# Nanobody replacements against a Xanthocytophaga DUF600 protein

The binder covered a patch of strands and neighbouring loops on a DUF600 family protein from Xanthocytophaga, a surface of mixed hydrophobic, polar and charged side chains. The target sequence may represent one domain of the protein.

Target: MDKLEQTILEINTFVRKDLWQDFKILAFEYGSLKIIGSIDLSSNYTIEITFIATSFMEINYTWMTDTSKDMLMLASDEENLYLNAKYQIEEGYTLFKIIPEFFEEQEDFGFFVAAKDISFKTEKVYHFPPKSDTDL

Starting nanobody (VHH): EVQLVESGGGVVQPGGSLRLSCAASGSIYRPYKMAWYRQAPGKQRELVALISGRDKTNSADSVKGRFTISRVNAKDTVYLQMNSLRPEDTALYYCYMLEIYNGDFYYYWGQGTLVTVSS

Here is the predicted structure of the unmutated complex.
């Protein structure tokens, strides 16, 4: 299993441990896309995923995730062929696919990000640090 | 704008049952998820049970097998059936709703309904 596939496996393993996960874009800075996920994005995040050196993205700002299955994978050969031709994505980029929870009809749709590498961190980070947070 | 109204809380003895309900009203957009959270005195708020936009359900390990979340398909109402109640289930129970509108998350909380389990 190569390094990208191992990283994808680790990300999916972490996300699937939770009862549910919602994601949003945190930032695009220094040419890299960062997304964050949490069981409760209103107060914190527990995973940060960085798509390093992003050249293309077709992705919602926010989405819900079905944690009973993998949410991140490499795009298929057919998806690579189509999207590379359509959007003229440079060689040397990996096309990643993100699977949101679909509510109606389009179960085979996903989001796409072309990047040179991927990394992640797991840590609970409050948007506003709790101070004696014994009630809400 | 969405409003969430909880009801069904009260005082019960250990081993008893309660059924909480949460009615959502206002400008509701799909897809949306609903959940029950609880907060006991001196503790952080914790997720108890959830129902996704595709009616998939799950619950925290501490209540699995005792609490069941459900939704009435024709209404924007969820229920939490709470069986075999224990003193450690004593908490303020909050209804929560997450919806996506124009690509953004919108979060709604109810005011809470108190559940007290004591002899």
């Amino acid at each position: 299993m190569d390094k990208l596939e191992q990283t994808i496996l680790e990300i999916n393993t972490f996300v699937r441990k939770d009862l549910w996960q919602d994601f949003k874009i945190l930032a695009f800075e220094y040419g890299s896309l960062k997304i964050i996920g949490s069981i409760d994005l209103s107060s914190n995040y527990t995973i940060e995923i960085t798509f390093i050196a992003t050249s293309f993205m077709e992705i919602n700002y926010t989405w819900m995730t079905d944690t009973s299955k993998d949410m991140l994978m490499l795009a298929s050969d057919e998806e690579n062929l189509y999207l590379n031709a359509k959007y003229q994505i440079e060689e040397g980029y990996t096309l990643f696919k993100i699977i949101p929870e679909f509510f109606e009809e389009q179960e085979d749709f996903g989001f796409f990000v072309a990047a040179k590498d991927i990394s992640f961190k797991t840590e609970k980070v409050y948007h506003f640090p709790p101070k004696s947070d014994t009630d809400l | 704008e969405v409003q969430l109204v909880e009801s069904g809380g009260g005082v019960v003895q250990p081993g008893g049952s309660l059924r909480l309900s949460c009615a959502a009203s206002g400008s509701i957009y799909r897809p949306y998820k609903m959940a029950w959270y609880r907060q006991a005195p001196g503790k952080q708020r914790e997720l108890v049970a959830l129902i996704s936009g595709r009616d998939k359900t799950n619950s925290a390990d501490s209540v699995k097998g005792r609490f069941t979340i459900s939704r009435v398909n024709a209404k924007d109402t969820v229920y939490l059936q709470m069986n075999s109640l224990r003193p450690e289930d004593t908490a303020l129970y909050y209804c929560y709703m997450l919806e996506i509108y124009n690509g953004d998350f919108y979060y709604y909380w109810g005011q809470g309904t108190l559940v007290t389990v004591s002899s």

Structures and outcomes were computed, not measured, with each change judged from a model's assessment of the interface. Numbering ran sequentially along each chain, without an antibody scheme. All replacements were in the binder, and each mutant was compared with the reference, the best design up to that point. The starting nanobody, which the model could not place with confidence, served as the initial reference.

## G53T+K56R+F105Y

It would seem that G53T+K56R+F105Y lowered predicted affinity. CDR2 gained a branched side chain and exchanged one positive charge for another, while a CDR3 ring gained a hydroxyl. Neither design had a reliable pose, so contacts could not explain the decline.

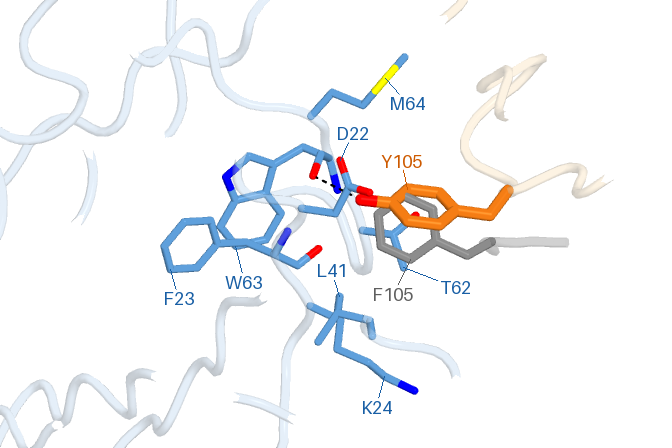
F105Y beside target D22, L41, T62 and W63, with the old side chain gray, the new one orange and target residues blue. Each close-up shows one of several predicted models, with close polar atoms joined by dashes; only those that persist from model to model count as bonds in the text.

## Y32E+L50Y+R54A

Per the model, Y32E+L50Y+R54A probably left affinity about the same. CDR1 traded a ring for an acid, and CDR2 gained a ring and lost a positive charge. Placement remained uncertain, and the mutant was not kept.

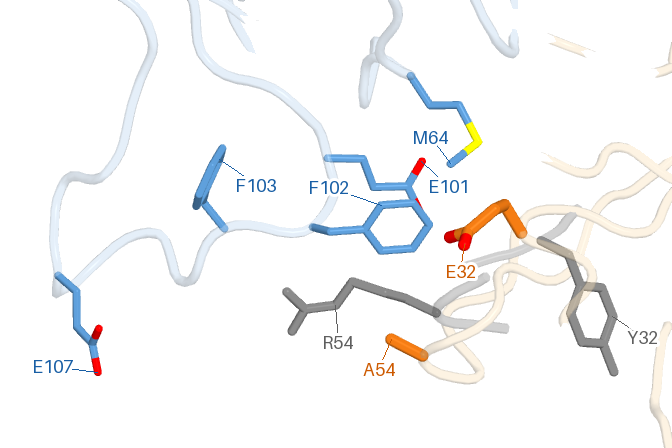
R54A and Y32E with target M64, E101, F102 and F103.

## K33W

All told, the K33W mutant was predicted to bind more weakly. A bulky indole replaced a flexible, charged side chain in CDR1. Either size or lost charge might have mattered, but there were no dependable contacts to distinguish them.

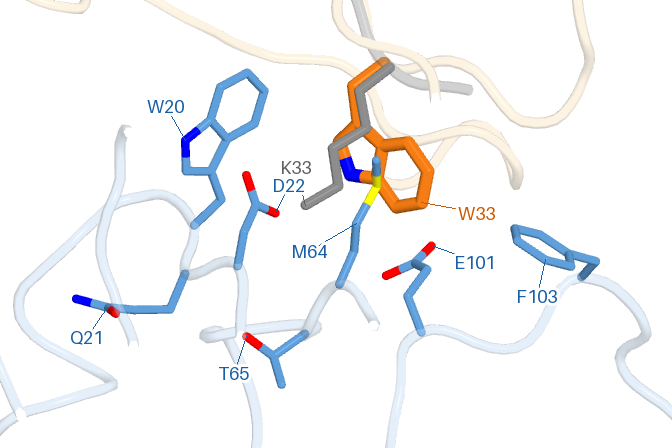
K33W with target W20, D22 and M64.

## P31I+K33F+G53A

P31I+K33F+G53A appeared to reduce modelled affinity. CDR1 lost its proline constraint and its lysine to hydrophobic residues, and CDR2 gained a methyl group. With the pose still unresolved, the cause stayed open.

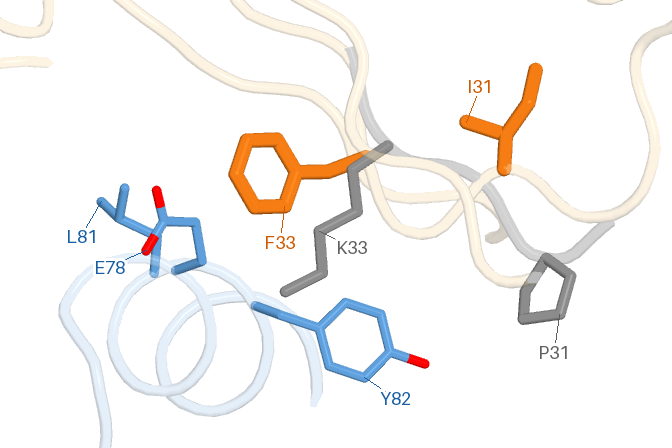
K33F and P31I with target E78, L81 and Y82, the old binder laid onto the new pose.

## I51W+K56Q+N58M

According to the model, I51W+K56Q+N58M probably lowered affinity. These replacements made CDR2 bulkier and removed a positive charge. No trustworthy interface emerged to show which mattered.

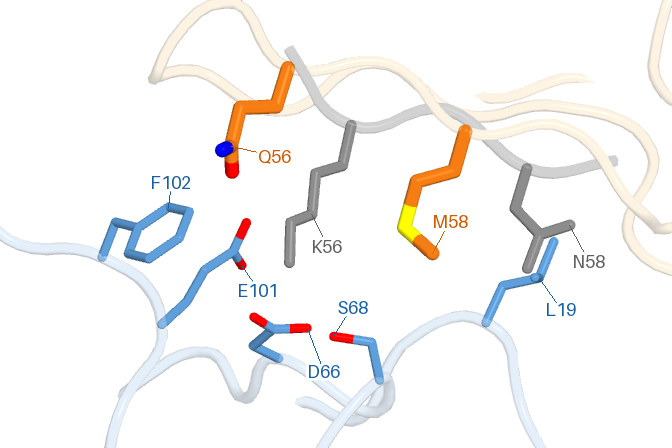
K56Q and N58M with target L19, D66 and S68.

## Y107T

Overall, the Y107T mutant was expected to bind about as well as the reference. Shrinking this CDR3 aromatic to a small polar residue left the binder without a settled position, and tyrosine was retained.

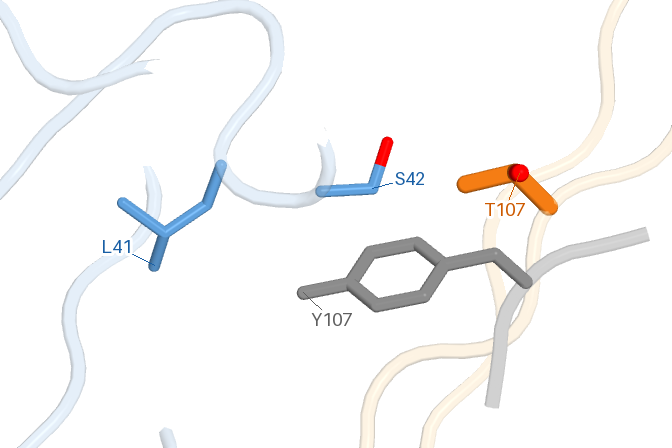
Y107T with target L41 and S42.

## F105Y

F105Y on its own seemed to leave predicted affinity lower. Only a hydroxyl was added to the CDR3 ring. Such a group can be costly to bury without a hydrogen-bond partner, though the uncertain poses could not confirm that here.

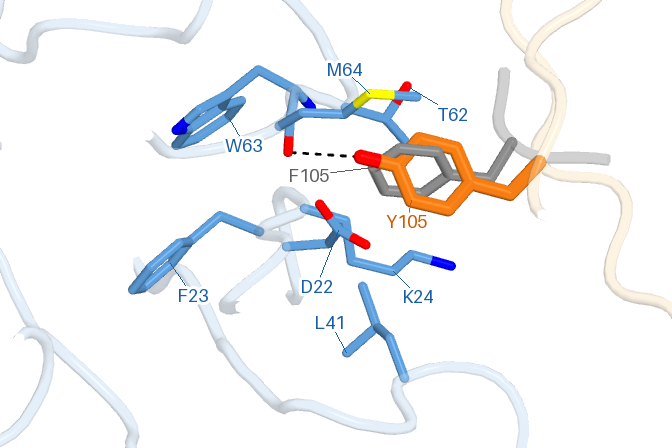
F105Y with target D22, F23, L41, T62 and W63.

## D104E

Per the model, D104E probably boosted affinity, and this mutant became the reference. The CDR3 side chain kept its charge and grew by one methylene. A credible pose now appeared, with binder E104 only grazing target Y61 and T62, too little contact to explain the gain directly.

In that pose, binder F105 nestled against target D22, F23, L41, T62 and W63. Binder K33 lay against target W20 and M64 and formed a salt bridge with target D22. The longer acid may have helped the loop adopt this arrangement.

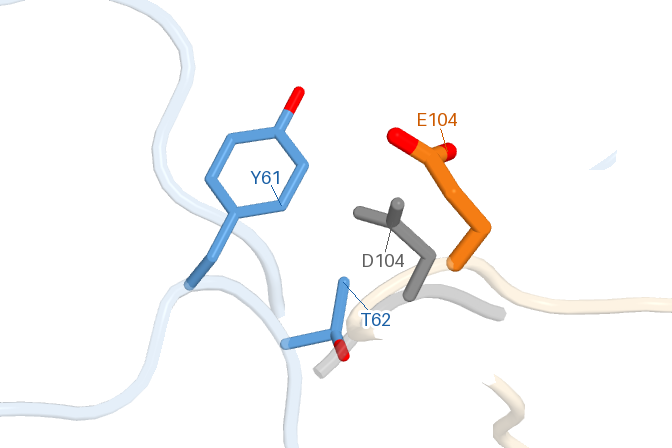
D104E with target Y61 and T62.

## Y32F+M34V+Y107T

On balance, the Y32F+M34V+Y107T mutant was predicted to bind more weakly. In CDR1, Y32 had brushed target M64 and M34 had brushed target W20, while Y107 in CDR3 had rested on target S42. The mutant had no reliable pose. Y107T had been neutral earlier, but in a design with no defined interface, so its share of this loss was unknown.

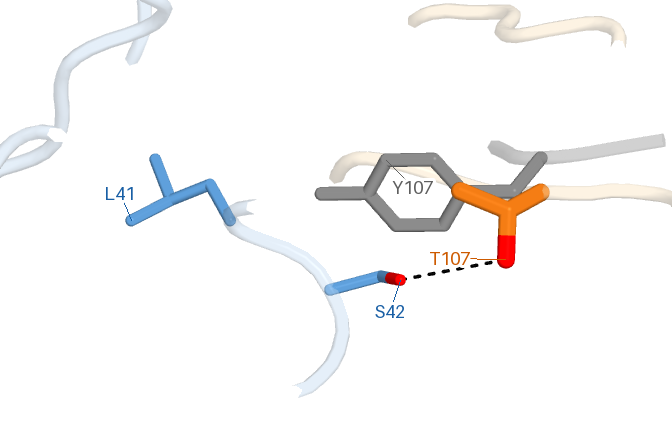
Y107T with target L41 and S42.

## P31I+K33F+E99Q

It would seem that P31I+K33F+E99Q left predicted affinity far lower. Binder P31 and CDR3's E99 had made only glancing contact with target M64, whereas K33 had supplied both packing and the salt bridge to target D22. The pose became uncertain. Phenylalanine could not pair with an acid, a plausible cause that this combination did not isolate.

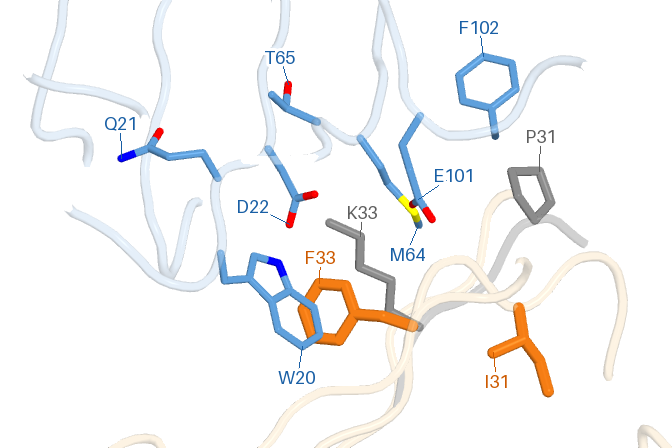
K33F and P31I with target W20, D22 and M64, the mutant laid onto the reference pose.

## A35I+N58I+F105K

In the model, A35I+N58I+F105K probably cut affinity sharply. A35 in CDR1 had sat against target W20, and N58 in CDR2 against target L19. No dependable placement survived. Putting a charge where binder F105 had met target L41 and W63 may have been costly, although the larger side chain beside target W20 could also have interfered.

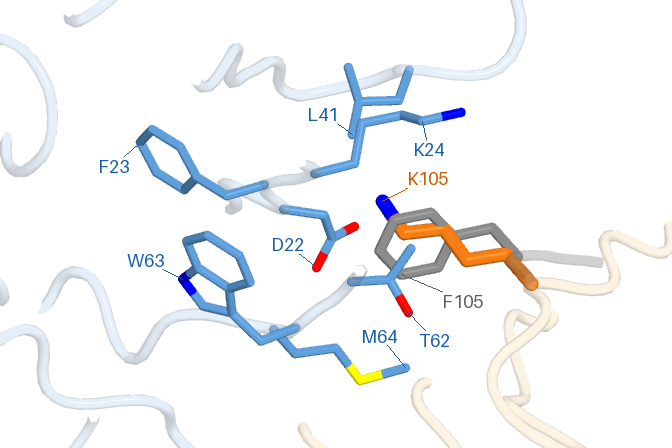
F105K with target D22, F23, L41, T62 and W63, the mutant laid onto the reference pose.

## N58K

All told, the N58K mutant was predicted to bind much like the reference and was not kept. Lysine preserved the asparagine's packing on target L19, and added hydrogen bonds to the L19 backbone and target T67, plus a salt bridge to target D66. Meanwhile, binder L98 lost contact with target W20. That loss, or the cost of stripping water from the new polar contacts, may have offset the gains.

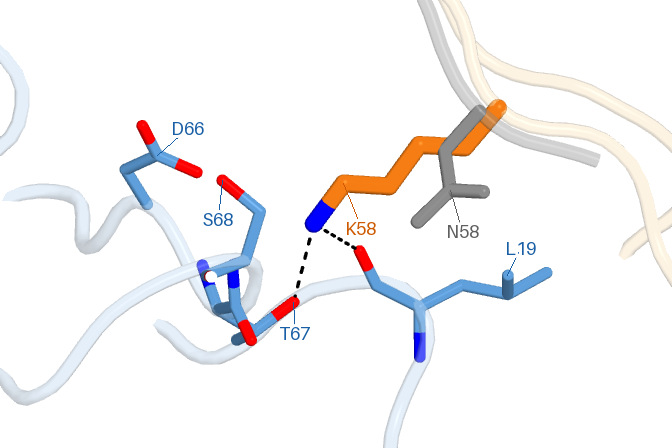
N58K with target L19, D66, T67 and S68.

## E104P

E104P appeared to lower modelled affinity. The glutamate's light touch on target Y61 and T62 gave way to an unresolved pose. Since aspartate had also fared worse than glutamate here, charge alone seemed insufficient, and side-chain reach or loop shape may have mattered.

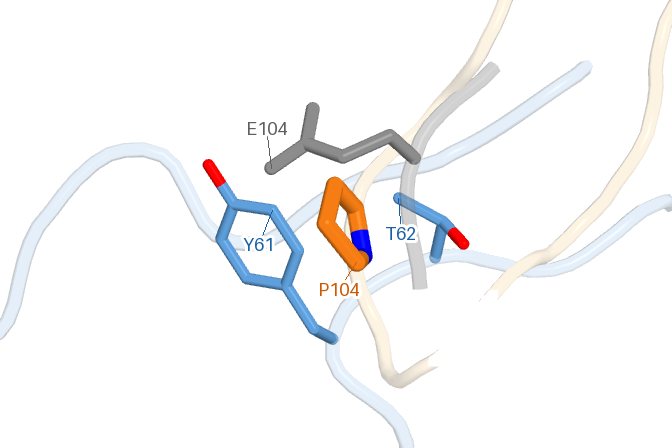
E104P with target Y61 and T62.

## K33F+R54H+E99F

Per the model, K33F+R54H+E99F probably weakened binding greatly. Besides removing the lysine paired with target D22, it shortened CDR2's R54, which had lain against target F102 and F103, and put a ring in place of binder E99 near target M64. The mutant could not be placed reliably, and no single replacement could be blamed.

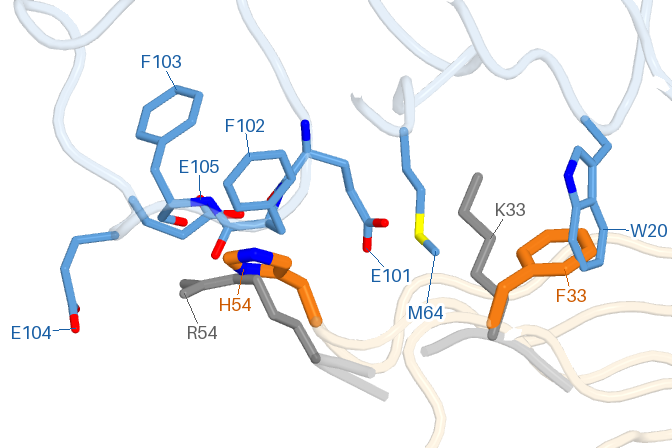
R54H and K33F with target W20, M64, F102 and F103, the mutant laid onto the reference pose.

## P31I+K33V+K56H

Overall, the P31I+K33V+K56H mutant was expected to bind far more weakly, and its pose was uncertain. Along with the proline near target M64, it removed two salt-bridging lysines: K33, paired with target D22, and K56, paired with target D66. Valine and a mostly neutral histidine were presumably poor partners for those acids.

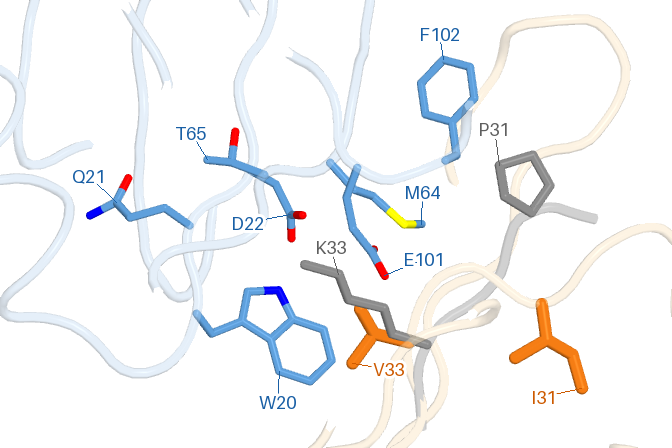
K33V and P31I with target W20, D22 and M64, the mutant laid onto the reference pose.

## P31I+K33Y+E99Q

It would seem that P31I+K33Y+E99Q left predicted affinity much lower. Tyrosine offered a hydroxyl but no positive charge for target D22, and the model again lost confidence in the placement. Every mutant lacking K33 had fared worse, consistent with a need for its charge, though only K33W had tested that position alone.

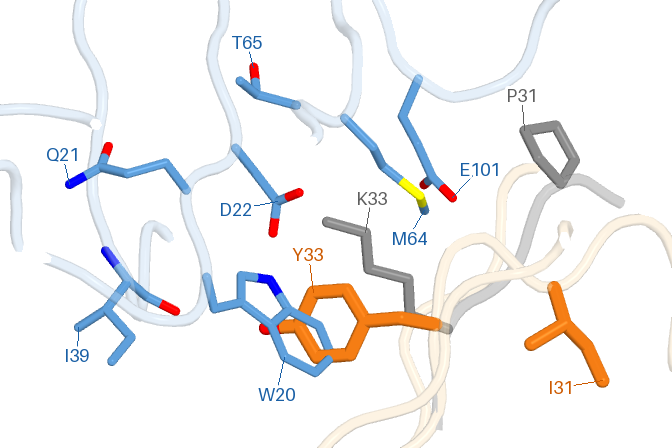
K33Y and P31I with target W20, D22 and M64, the mutant laid onto the reference pose.

## Y32D+N58K+S59G

According to the model, Y32D+N58K+S59G probably raised affinity greatly, and this mutant became the reference. The pose shifted. Binder D32 packed against target M64, which the tyrosine had only skimmed. Position 58 moved from target L19 to W20, and its lysine formed a salt bridge with target D66. Binder G59, like the serine before it, just reached target L19.

Elsewhere, binder S52 gained packing on target W20, and binder E104 settled against target Y61. Binder K33 lost contact with target M64, binder A35 with target W20, and binder L50 with target L19.

N58K alone had been neutral, so the gain apparently required at least one of the other replacements. Glycine's flexibility or the smaller residue at position 32 may have allowed the shift, but neither was tested alone.

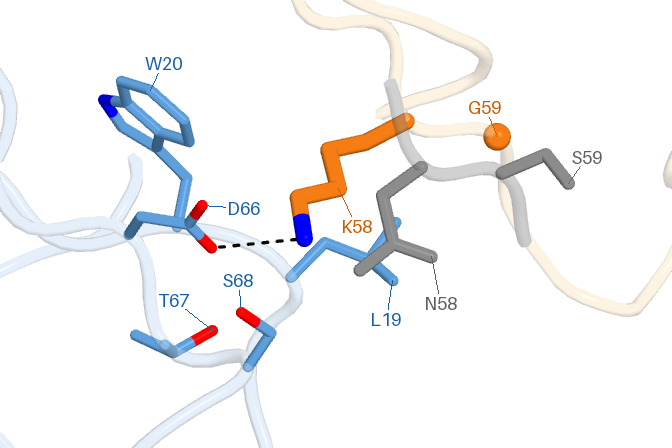
N58K and S59G with target L19, W20, D66 and T67.

## The resulting design

The best design carried Y32D+N58K+S59G+D104E. It was predicted to bind far better than the start, with moderate confidence in its interface.

Final sequence: EVQLVESGGGVVQPGGSLRLSCAASGSIYRPDKMAWYRQAPGKQRELVALISGRDKTKGADSVKGRFTISRVNAKDTVYLQMNSLRPEDTALYYCYMLEIYNGEFYYYWGQGTLVTVSS

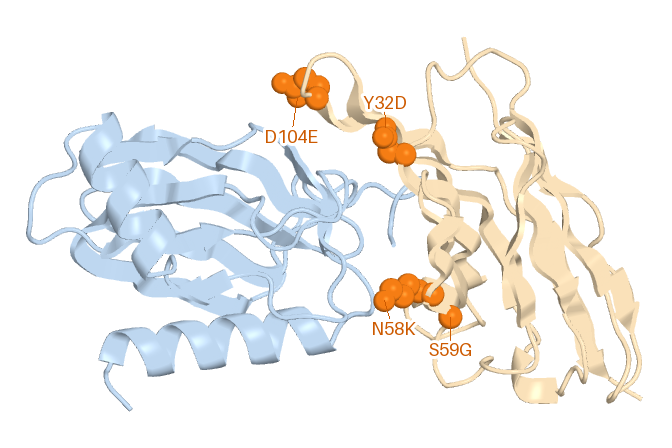
The whole final complex, with the target pale blue, the binder pale orange and side chains that differ from the start as orange spheres.

## What this target wants from a binder

The predictions favored long, positively charged binder side chains facing the target's acids: K33 at D22, K56 and K58 at D66, R54 at E105, and framework R45 at D40. Several also provided packing, with binder K33 and K58 joining L50 and S52 around target W20, and binder R54 lying on target F102.

In CDR3, they favored phenylalanine at 105 against target D22, L41, T62 and W63, and glutamate at 104 beside target Y61. Binder G103 made a backbone hydrogen bond to target T62, and binder Y107 covered target L41 and S42. From the framework, L47 packed on target L19 and I39, and W109 hydrogen-bonded to target S42, though neither was varied. Aspartate at 32 and glycine at 59 were favored only as a set with K58.

The predictions argued against aromatic or aliphatic replacements at 33, tyrosine or lysine at 105, uncharged residues at 56, and aspartate or proline at 104. Of these, only K33W, F105Y and the choices at 104 were tested singly.